Shaping a minibinder against a hemerythrin-like protein

The binder covered a mostly helical surface, edged by loops, on a hemerythrin-like domain-containing protein from the Bacteroidota/Chlorobiota group. It was an 82-residue minibinder that laid two helices across this mix of charged and nonpolar side chains.

Target sequence: MNNKIKMEEKKVLIRWNSTYELGIKEVDEQHMKLVDIINDFYNAFATAQAHEKIGGIIGELVNYTVFHFTAEEEIFSNSNYPDTDEHKKTHKQFVDELKRYHQEVKDGNMTTTYDLMTFLRDWLLKHIMGTDRTYLPYVNA

Starting binder: LSPAEKERIEAELEEVQARNDAAYAKKYKAERAKIRIQLSGDPGSPAALARIRELEREMERYQRQVDRFSRMERYLFFKLYQ

Structure prediction before any mutation:
């Protein structure tokens, strides 16, 4: 009987789709890692893990996001991408908001974590399908 | 929530998320088409400007769908995990 396999199935907030790929290997790998960490957060929340564990995963997401944005900004700072400053501003705004959610969870305030799930999903889709593609004409030329 | 109710809400959540994904994809396909015109050899022509305005209206329509499906998603998360 295969109940054990079904009982262990990980819940997924964002299902990776090949249409998310930008064509820059480093960035695509980092986007897949972001998706993995976001899904780890969702699964921990959906299975009612302790807020300390959930907060640890959000902290990992903050750290990886900062790393990823630094790498992206290096890529488009070596180009004629005209929206560099606006794009960096959107990166900072996201990190600031994610740090706010992180602190709330660390403080044991779990009442807004379902808002965090929608926030993360909306942000990831907006940035992968939208904002990150606006620099591609300037770096793939 | 009963197991049957949870399963129904989870199925609805998946459908809402799929529609949200599709709306995002359509919005950003229109944005890429707009950027291609803006980077073309004659982006200021009346035809190019008219096409850009049409694409901007498409982006606005899909953004409203994105916003609606994101609100529905948040509500379904609340029902499922409150």
């Amino acid at each position: 009987m295969n109940n054990k396999i079904k009982m262990e199935e990980k819940k997924v907030l964002i299902r990776w789709n090949s249409t998310y790929e930008l064509g820059i290997k480093e960035v695509d790998e980092q986007h897949m890692k972001l998706v993995d960490i976001i899904n780890d957060f969702y699964n921990a929340f959906a299975t009612a893990q302790a807020h300390e564990k959930i907060g640890g995963i959000i902290g990992e997401l903050v750290n990886y996001t900062v790393f990823h944005f630094t790498a992206e900004e290096e890529i488009f700072s070596n180009s004629n991408y005209p929206d560099t400053d606006e794009h960096k501003k959107t990166h900072k705004q996201f990190v600031d908001e994610l740090k706010r959610y992180h602190q709330e969870v660390k403080d044991g305030n779990m009442t807004t974590t379902y808002d965090l799930m929608t926030f993360l999903r909306d942000w990831l889709l907006k940035h992968i399908m939208g904002t990150d593609r606006t620099y591609l004409p300037y770096v793939n030329a | 929530l009963s197991p049957a109710e949870k399963e129904r809400i989870e199925a609805e959540l998946e459908e809402v998320q799929a529609r949200n994904d599709a709306a995002y994809a359509k919005k950003y396909k229109a944005e890429r088409a707009k950027i291609r015109i803006q980077l073309s050899g004659d982006p200021g022509s009346p035809a190019a400007l008219a096409r850009i305005r049409e694409l901007e209206r498409e982006m606005e329509r899909y953004q409203r769908q994105v916003d609606r499906f994101s609100r529905m998603e948040r509500y379904l998360f609340f029902k499922l995990y409150q």

All structures and outcomes were computed rather than measured, with each effect resting on a model's rating of the interface. Every step swapped binder residues in the running best, initially the starting design, and was compared with it.

Step 1 swapped Leu13 to Tyr and Glu73 to Gln, and the design was predicted to bind far worse. Binder Leu13 had only grazed target Tyr42, while Glu73 had a hydrogen bond to target Thr118 and a salt bridge to target Arg121. No reliable pose emerged, but losing that charge was a plausible cause.

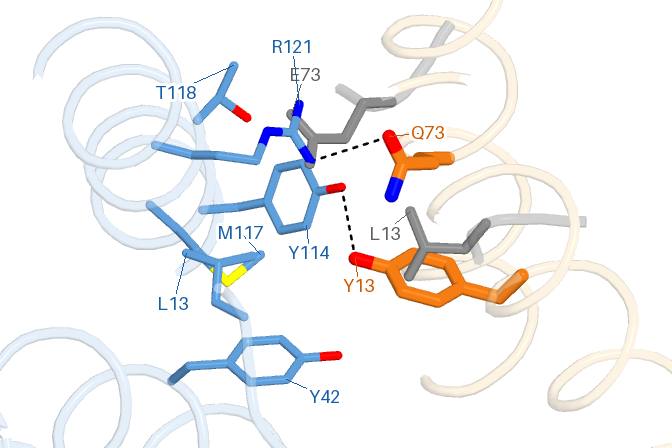
Glu73 to Gln and Leu13 to Tyr near target Tyr42, Thr118 and Arg121, with old side chains gray, new ones orange and target residues blue. Only one of the repeated predictions is pictured each time, with dashes for its possible hydrogen bonds; only those that persist from model to model count as bonds in the text.

Step 2 combined Tyr24 to Asp, Glu31 to Gln and Ser70 to Lys, and was predicted to bind worse. Tyr24 had hydrogen-bonded to target Asp122 and lain against target Leu125 and Lys126; Asp24 instead set acid beside acid. Lys70 paired with target Asp122 but neared the positive Lys126, and Gln31 stayed peripheral. Repulsion may have outweighed the new salt bridge.

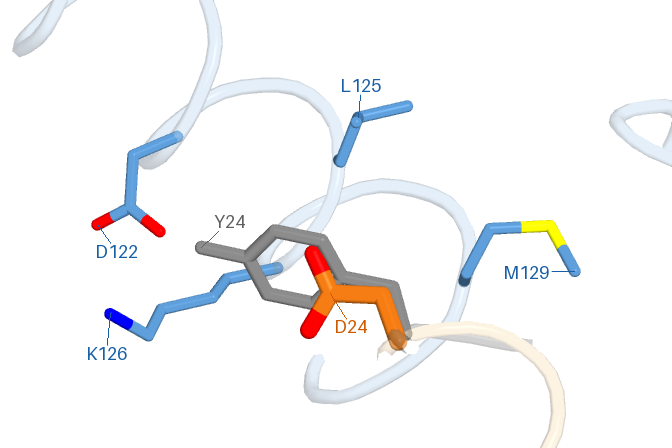
Tyr24 to Asp near target Asp122, Leu125 and Lys126.

With Asp21 to Met and Leu39 to Arg, step 3 was far less likely to bind, by the model. Methionine could not replace the salt bridge from Asp21 to target Arg121, and Leu39 had only brushed target Tyr138. The pose was too uncertain to separate their effects.

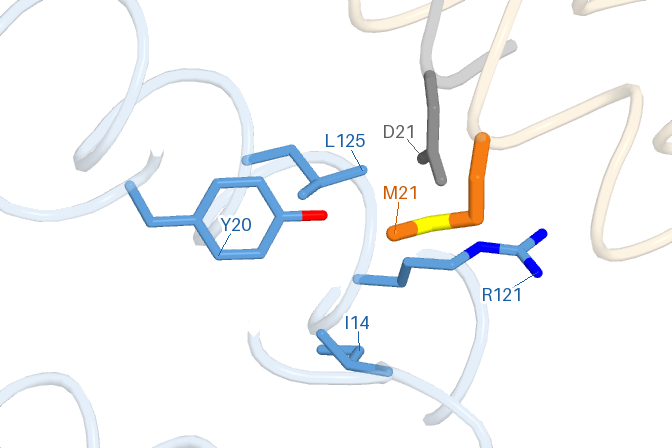
Asp21 to Met near target Tyr20, Arg121 and Leu125.

Step 4, Asn20 to Lys, Tyr24 to Asp and Glu73 to Gln, was predicted to bind far worse. Asn20 and Glu73 had both engaged target Arg121. No dependable pose remained, though the swaps removed an acid there and risked like charges beside both Arg121 and target Asp122.

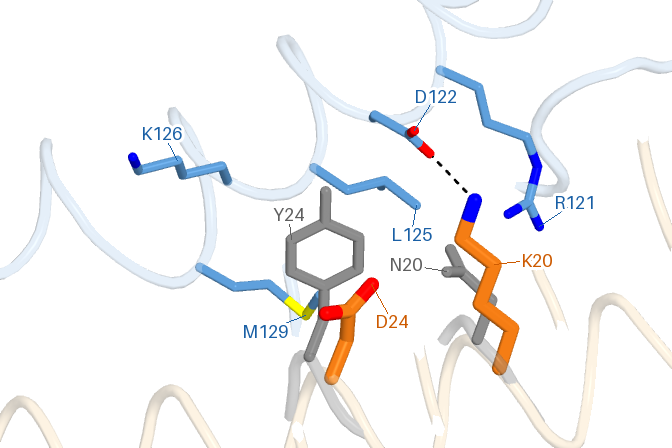
Tyr24 to Asp and Asn20 to Lys near target Arg121 and Asp122.

Asp21 to Tyr and Tyr28 to Asp made step 5 far less likely to bind, by the model. Asp21's salt bridge was forfeited, as was the ring that had covered target Lys126, Met129 and Gly130. A short acid probably suited that patch poorly, although the model could not place the binder with confidence.

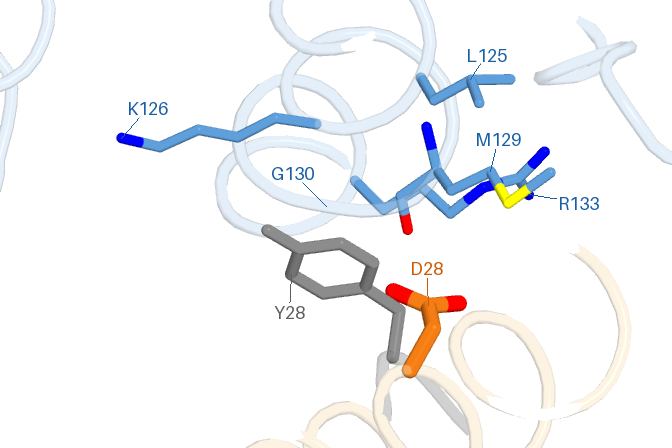
Tyr28 to Asp, laid onto the earlier pose, near target Lys126, Met129 and Gly130.

Step 6 tried Tyr24 to Met, Leu39 to Arg and Phe69 to Tyr, and was predicted to bind far worse. Met24 kept nonpolar contact but lost the hydrogen bonds to target Asp122, and bonds to target Arg121 and Thr118 vanished elsewhere. Arg39 reached target Asp83 and Tyr138, apparently without compensating. Position 69 made no lasting contact.

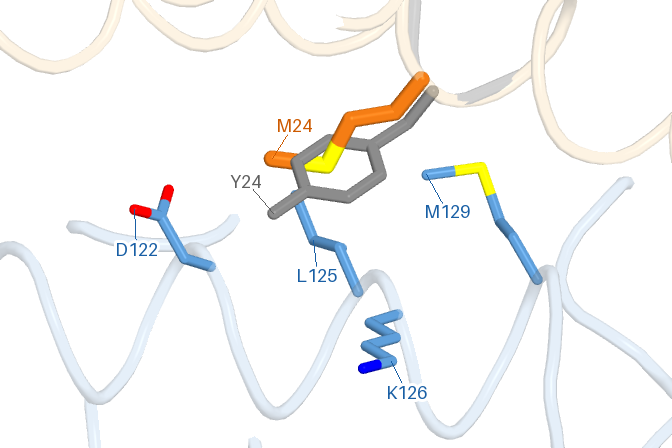
Tyr24 to Met near target Asp122, Leu125 and Met129.

In step 7, Asp21 to Gln, Tyr24 to Gln and Glu73 to Met gave a design predicted to bind far worse. Gln21 hydrogen-bonded to target Tyr20, Gln24 touched only target Leu125, and Met73 merely leaned on target Arg121. Both salt bridges to that arginine had gone at once, a likely cost.

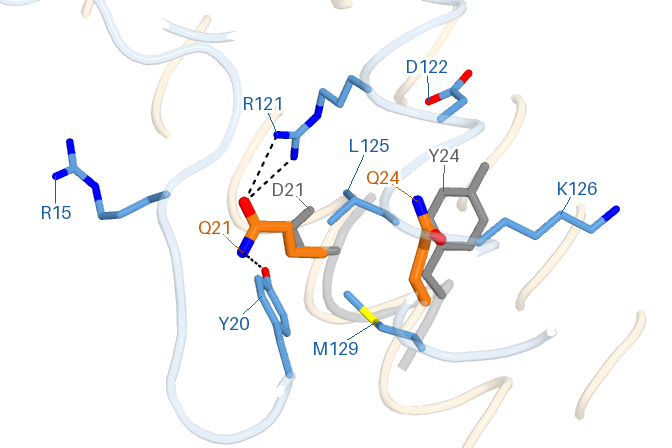
Tyr24 to Gln and Asp21 to Gln near target Tyr20, Arg121 and Leu125.

Step 8 paired Leu39 to Phe with Phe78 to Gln and was less likely to bind, by the model. Phe39 met target Tyr138 more fully than leucine had. Gln78 still touched target Tyr114, but an amide may have been a poorer partner than a ring. Glu73 also lost its bond to target Thr118.

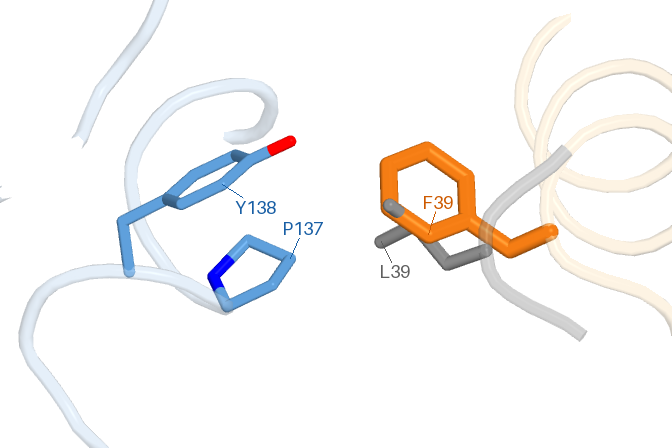
Leu39 to Phe near target Pro137 and Tyr138.

Glu31 to Met and Ser70 to Asp, in step 9, were together predicted to bind worse. Met31 settled against target Gly130, and position 70 traded a hydrogen bond to target Asp122 for a salt bridge to target Arg121. The binder shifted, losing Glu10's bridge to target Lys11, and the contacts did not clearly explain the decline.

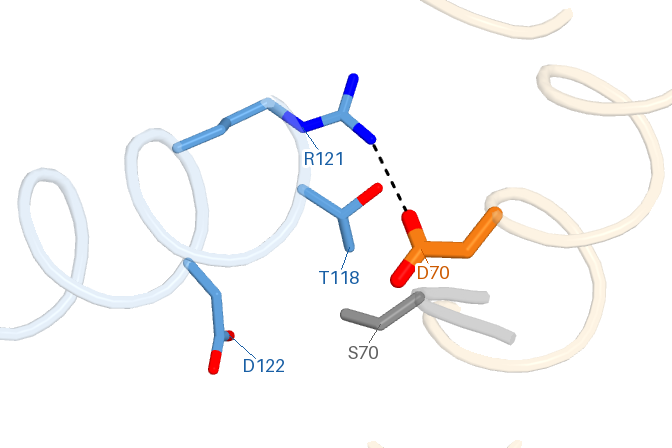
Ser70 to Asp near target Thr118, Arg121 and Asp122.

Step 10 brought Tyr24 to Met, Gln38 to Glu and Leu39 to Arg, and was predicted to bind far worse. As in step 6, Arg39 paired with target Asp83 while position 24 lost its hydrogen bonds. Glu38 stayed clear of the target, so suspicion fell on the two shared swaps.

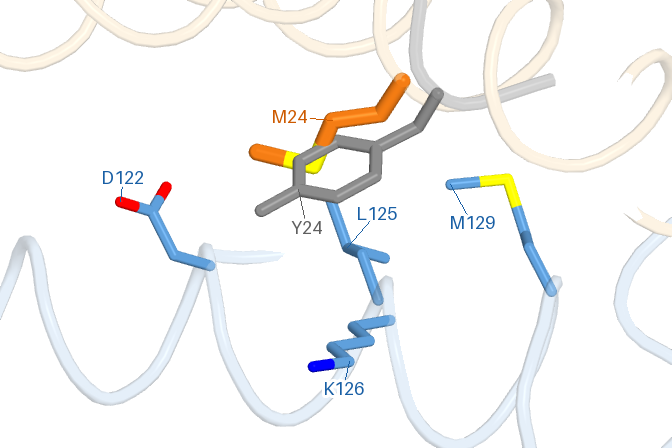
Tyr24 to Met near target Asp122, Leu125 and Lys126.

After Tyr24 to Phe and Tyr28 to Asn, step 11 was far less likely to bind, by the model. One swap removed a hydroxyl beside target Asp122, the other the ring over target Met129. Either could have mattered, and no trustworthy pose was available to decide.

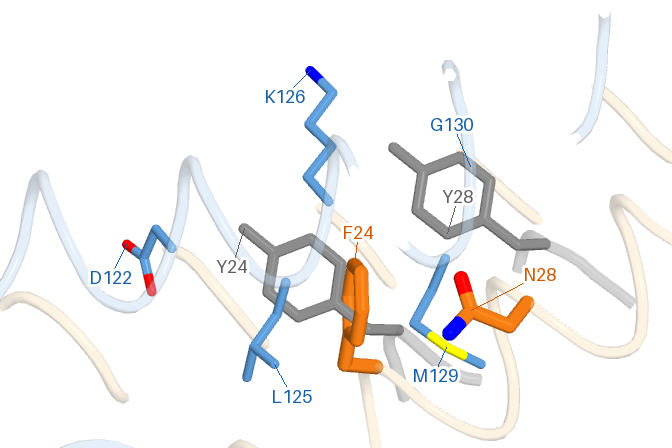
Tyr24 to Phe and Tyr28 to Asn near target Asp122, Lys126 and Met129.

Step 12 joined Glu10 to Ser, Asp21 to Gln and Leu39 to Trp, and was predicted to bind better. In a shifted pose, Ser10 gave up the bridge to target Lys11. Gln21 exchanged its bridge to target Arg121 for hydrogen bonds to target Tyr20 and the backbone of target Arg15. Trp39 spread across target Asp83, Thr134 and Tyr138, where leucine had hardly reached. Broader coverage and new hydrogen bonds probably helped, and unlike in step 7, Glu73 still held Arg121. All three swaps entered the running best.

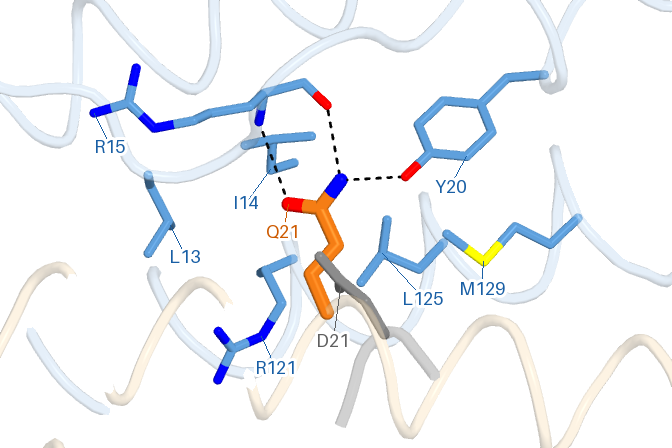
Asp21 to Gln near target Arg15, Tyr20, Arg121 and Leu125.

Step 13, Ala25 to Ile and Arg74 to Leu, was predicted to bind far worse. Ala25 had sat against target Met129, while Arg74 had lain along target Tyr114 and paired with target Asp115. Crowding or the lost charge might have been responsible, but the pose was unresolved.

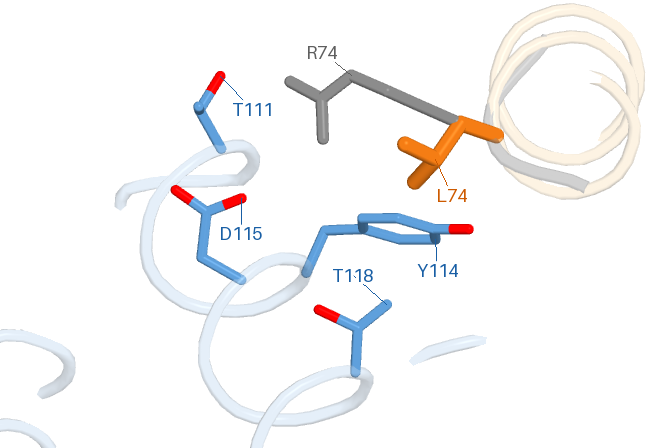
Arg74 to Leu, laid onto the earlier pose, near target Tyr114 and Asp115.

Arg32 to Gln, Glu73 to Thr and Arg74 to Lys left step 14 far less likely to bind, by the model. Arg32 had bonded to the backbone of target Met129. Lysine preserved the charge at 74, but threonine could not maintain the bridge to target Arg121. Without a credible pose, that remained only a suspect.

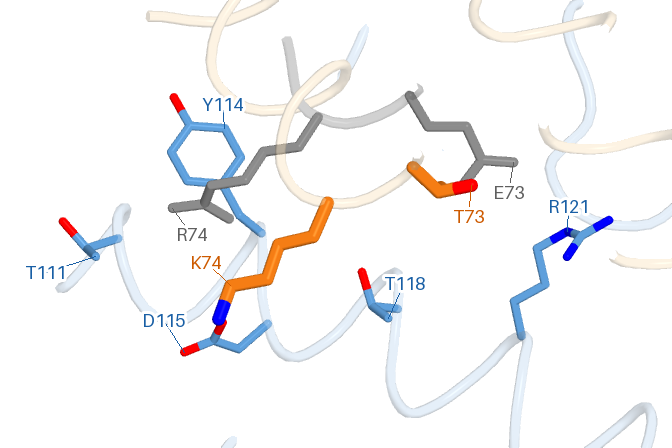
Arg74 to Lys and Glu73 to Thr near target Tyr114, Asp115 and Arg121.

Step 15 swapped Trp39 to Phe and Phe77 to Tyr, and was predicted to bind far worse. Phe77 had nestled among target Tyr42, Phe45, Ala46 and Tyr114, where a hydroxyl might be costly to bury, and the smaller ring at 39 offered less coverage. The model found no convincing placement.

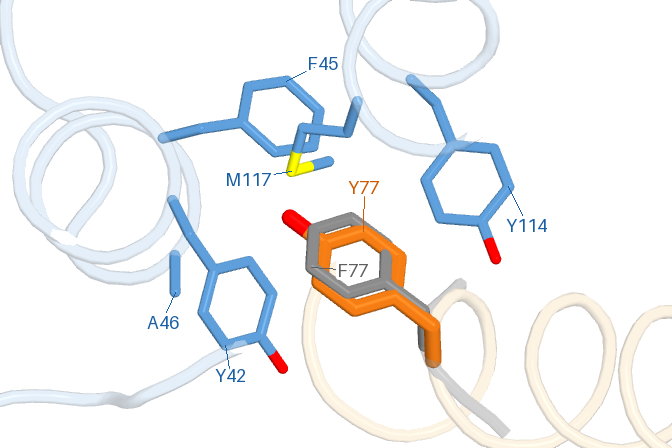
Phe77 to Tyr near target Tyr42, Phe45, Ala46 and Tyr114.

With Ala25 to Ile and Glu73 to His, step 16 was also predicted to bind far worse. Ile25 touched target Tyr20 instead of Met129. His73 turned to target Tyr114 and Met117, abandoning the Arg121 bridge, while Ile35 and Trp39 lost contact with target Thr134. The new contacts seemed a poor exchange.

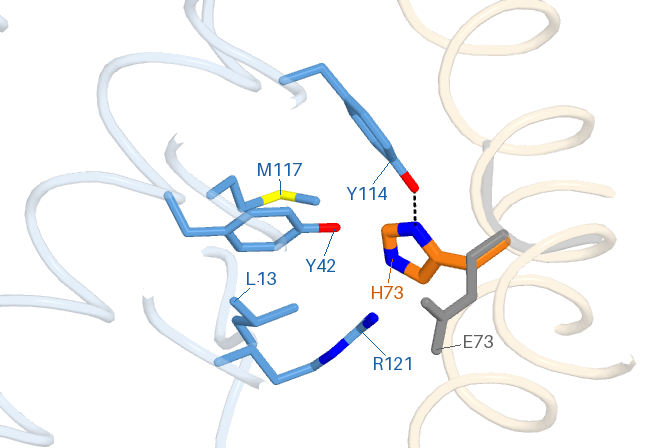
Glu73 to His near target Tyr114, Met117 and Arg121.

Step 17, Tyr28 to Trp and Ile35 to Gln, was far less likely to bind, by the model. Tyr28 had rested on target Leu125, Lys126 and Met129, and Ile35 on target Thr134. The larger ring or the added polarity may have spoiled the fit, though no firm pose showed which.

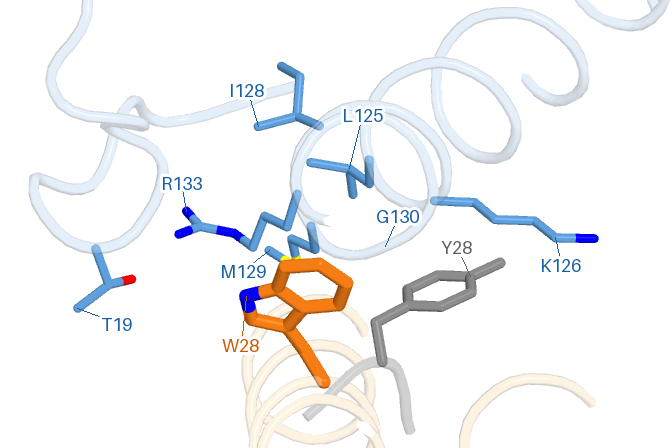
Tyr28 to Trp near target Leu125, Lys126 and Met129.

Tyr24 to Gln and Arg32 to Ala, in step 18, gave a design predicted to bind better. Gln24 kept a hydrogen bond to target Asp122, which it had lacked in step 7, and still touched target Leu125. Ala32 lay against target Gly130, giving up a hydrogen bond but removing a positive charge beside target Arg133. That relief may have helped, though neither swap was tested alone. Both were kept.

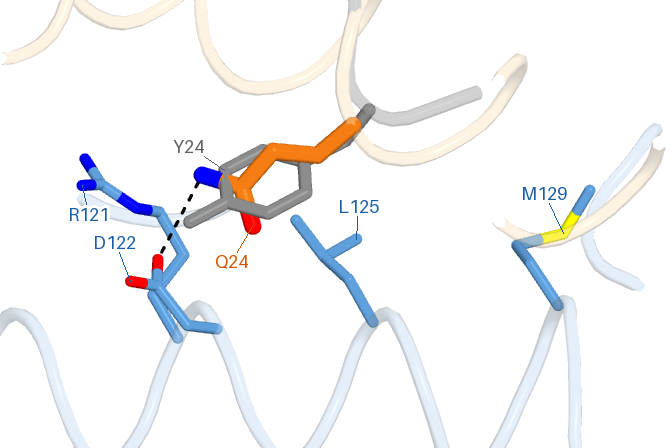
Tyr24 to Gln near target Arg121, Asp122 and Leu125.

This design, carrying Ser10, Gln21, Gln24, Ala32 and Trp39, was the best overall. It had a confidently modelled interface and was predicted to bind far better than the start.

Final binder: LSPAEKERISAELEEVQARNQAAQAKKYKAEAAKIRIQWSGDPGSPAALARIRELEREMERYQRQVDRFSRMERYLFFKLYQ

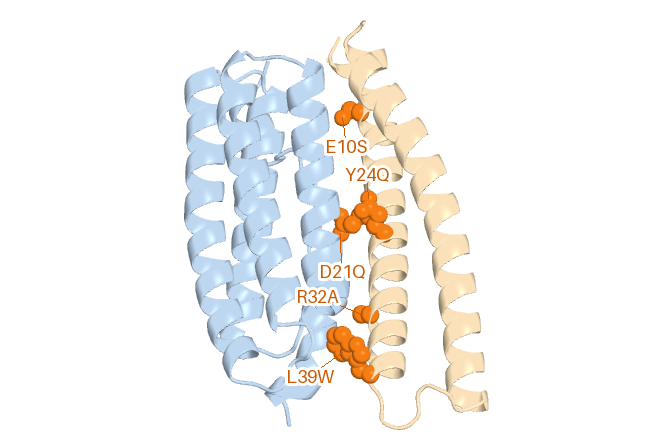
The final complex, with the target pale blue, the binder pale orange and side chains that differ from the start as orange spheres.

Since swaps always came in groups, the lessons were inferences. Along the binder's first helix, the predictions favored glutamine at 21 to bond with target Arg15 and Tyr20, a hydrogen-bond donor at 24 for target Asp122, and tyrosine at 28 over target Leu125 and Met129. They also favored alanine at 25 and 32, isoleucine at 35, and tryptophan at 39 against target Thr134 and Tyr138.

Along the second helix, they favored glutamate at 73 facing target Arg121, arginine at 74 along target Tyr114, and phenylalanines at 77 and 78 against the patch around target Phe45, Met110 and Tyr114. They weighed against removing the acid at 73, placing an acid or a purely nonpolar side chain at 24, putting arginine at 39 or a charge at 70, and making the rings at 77 and 78 more polar.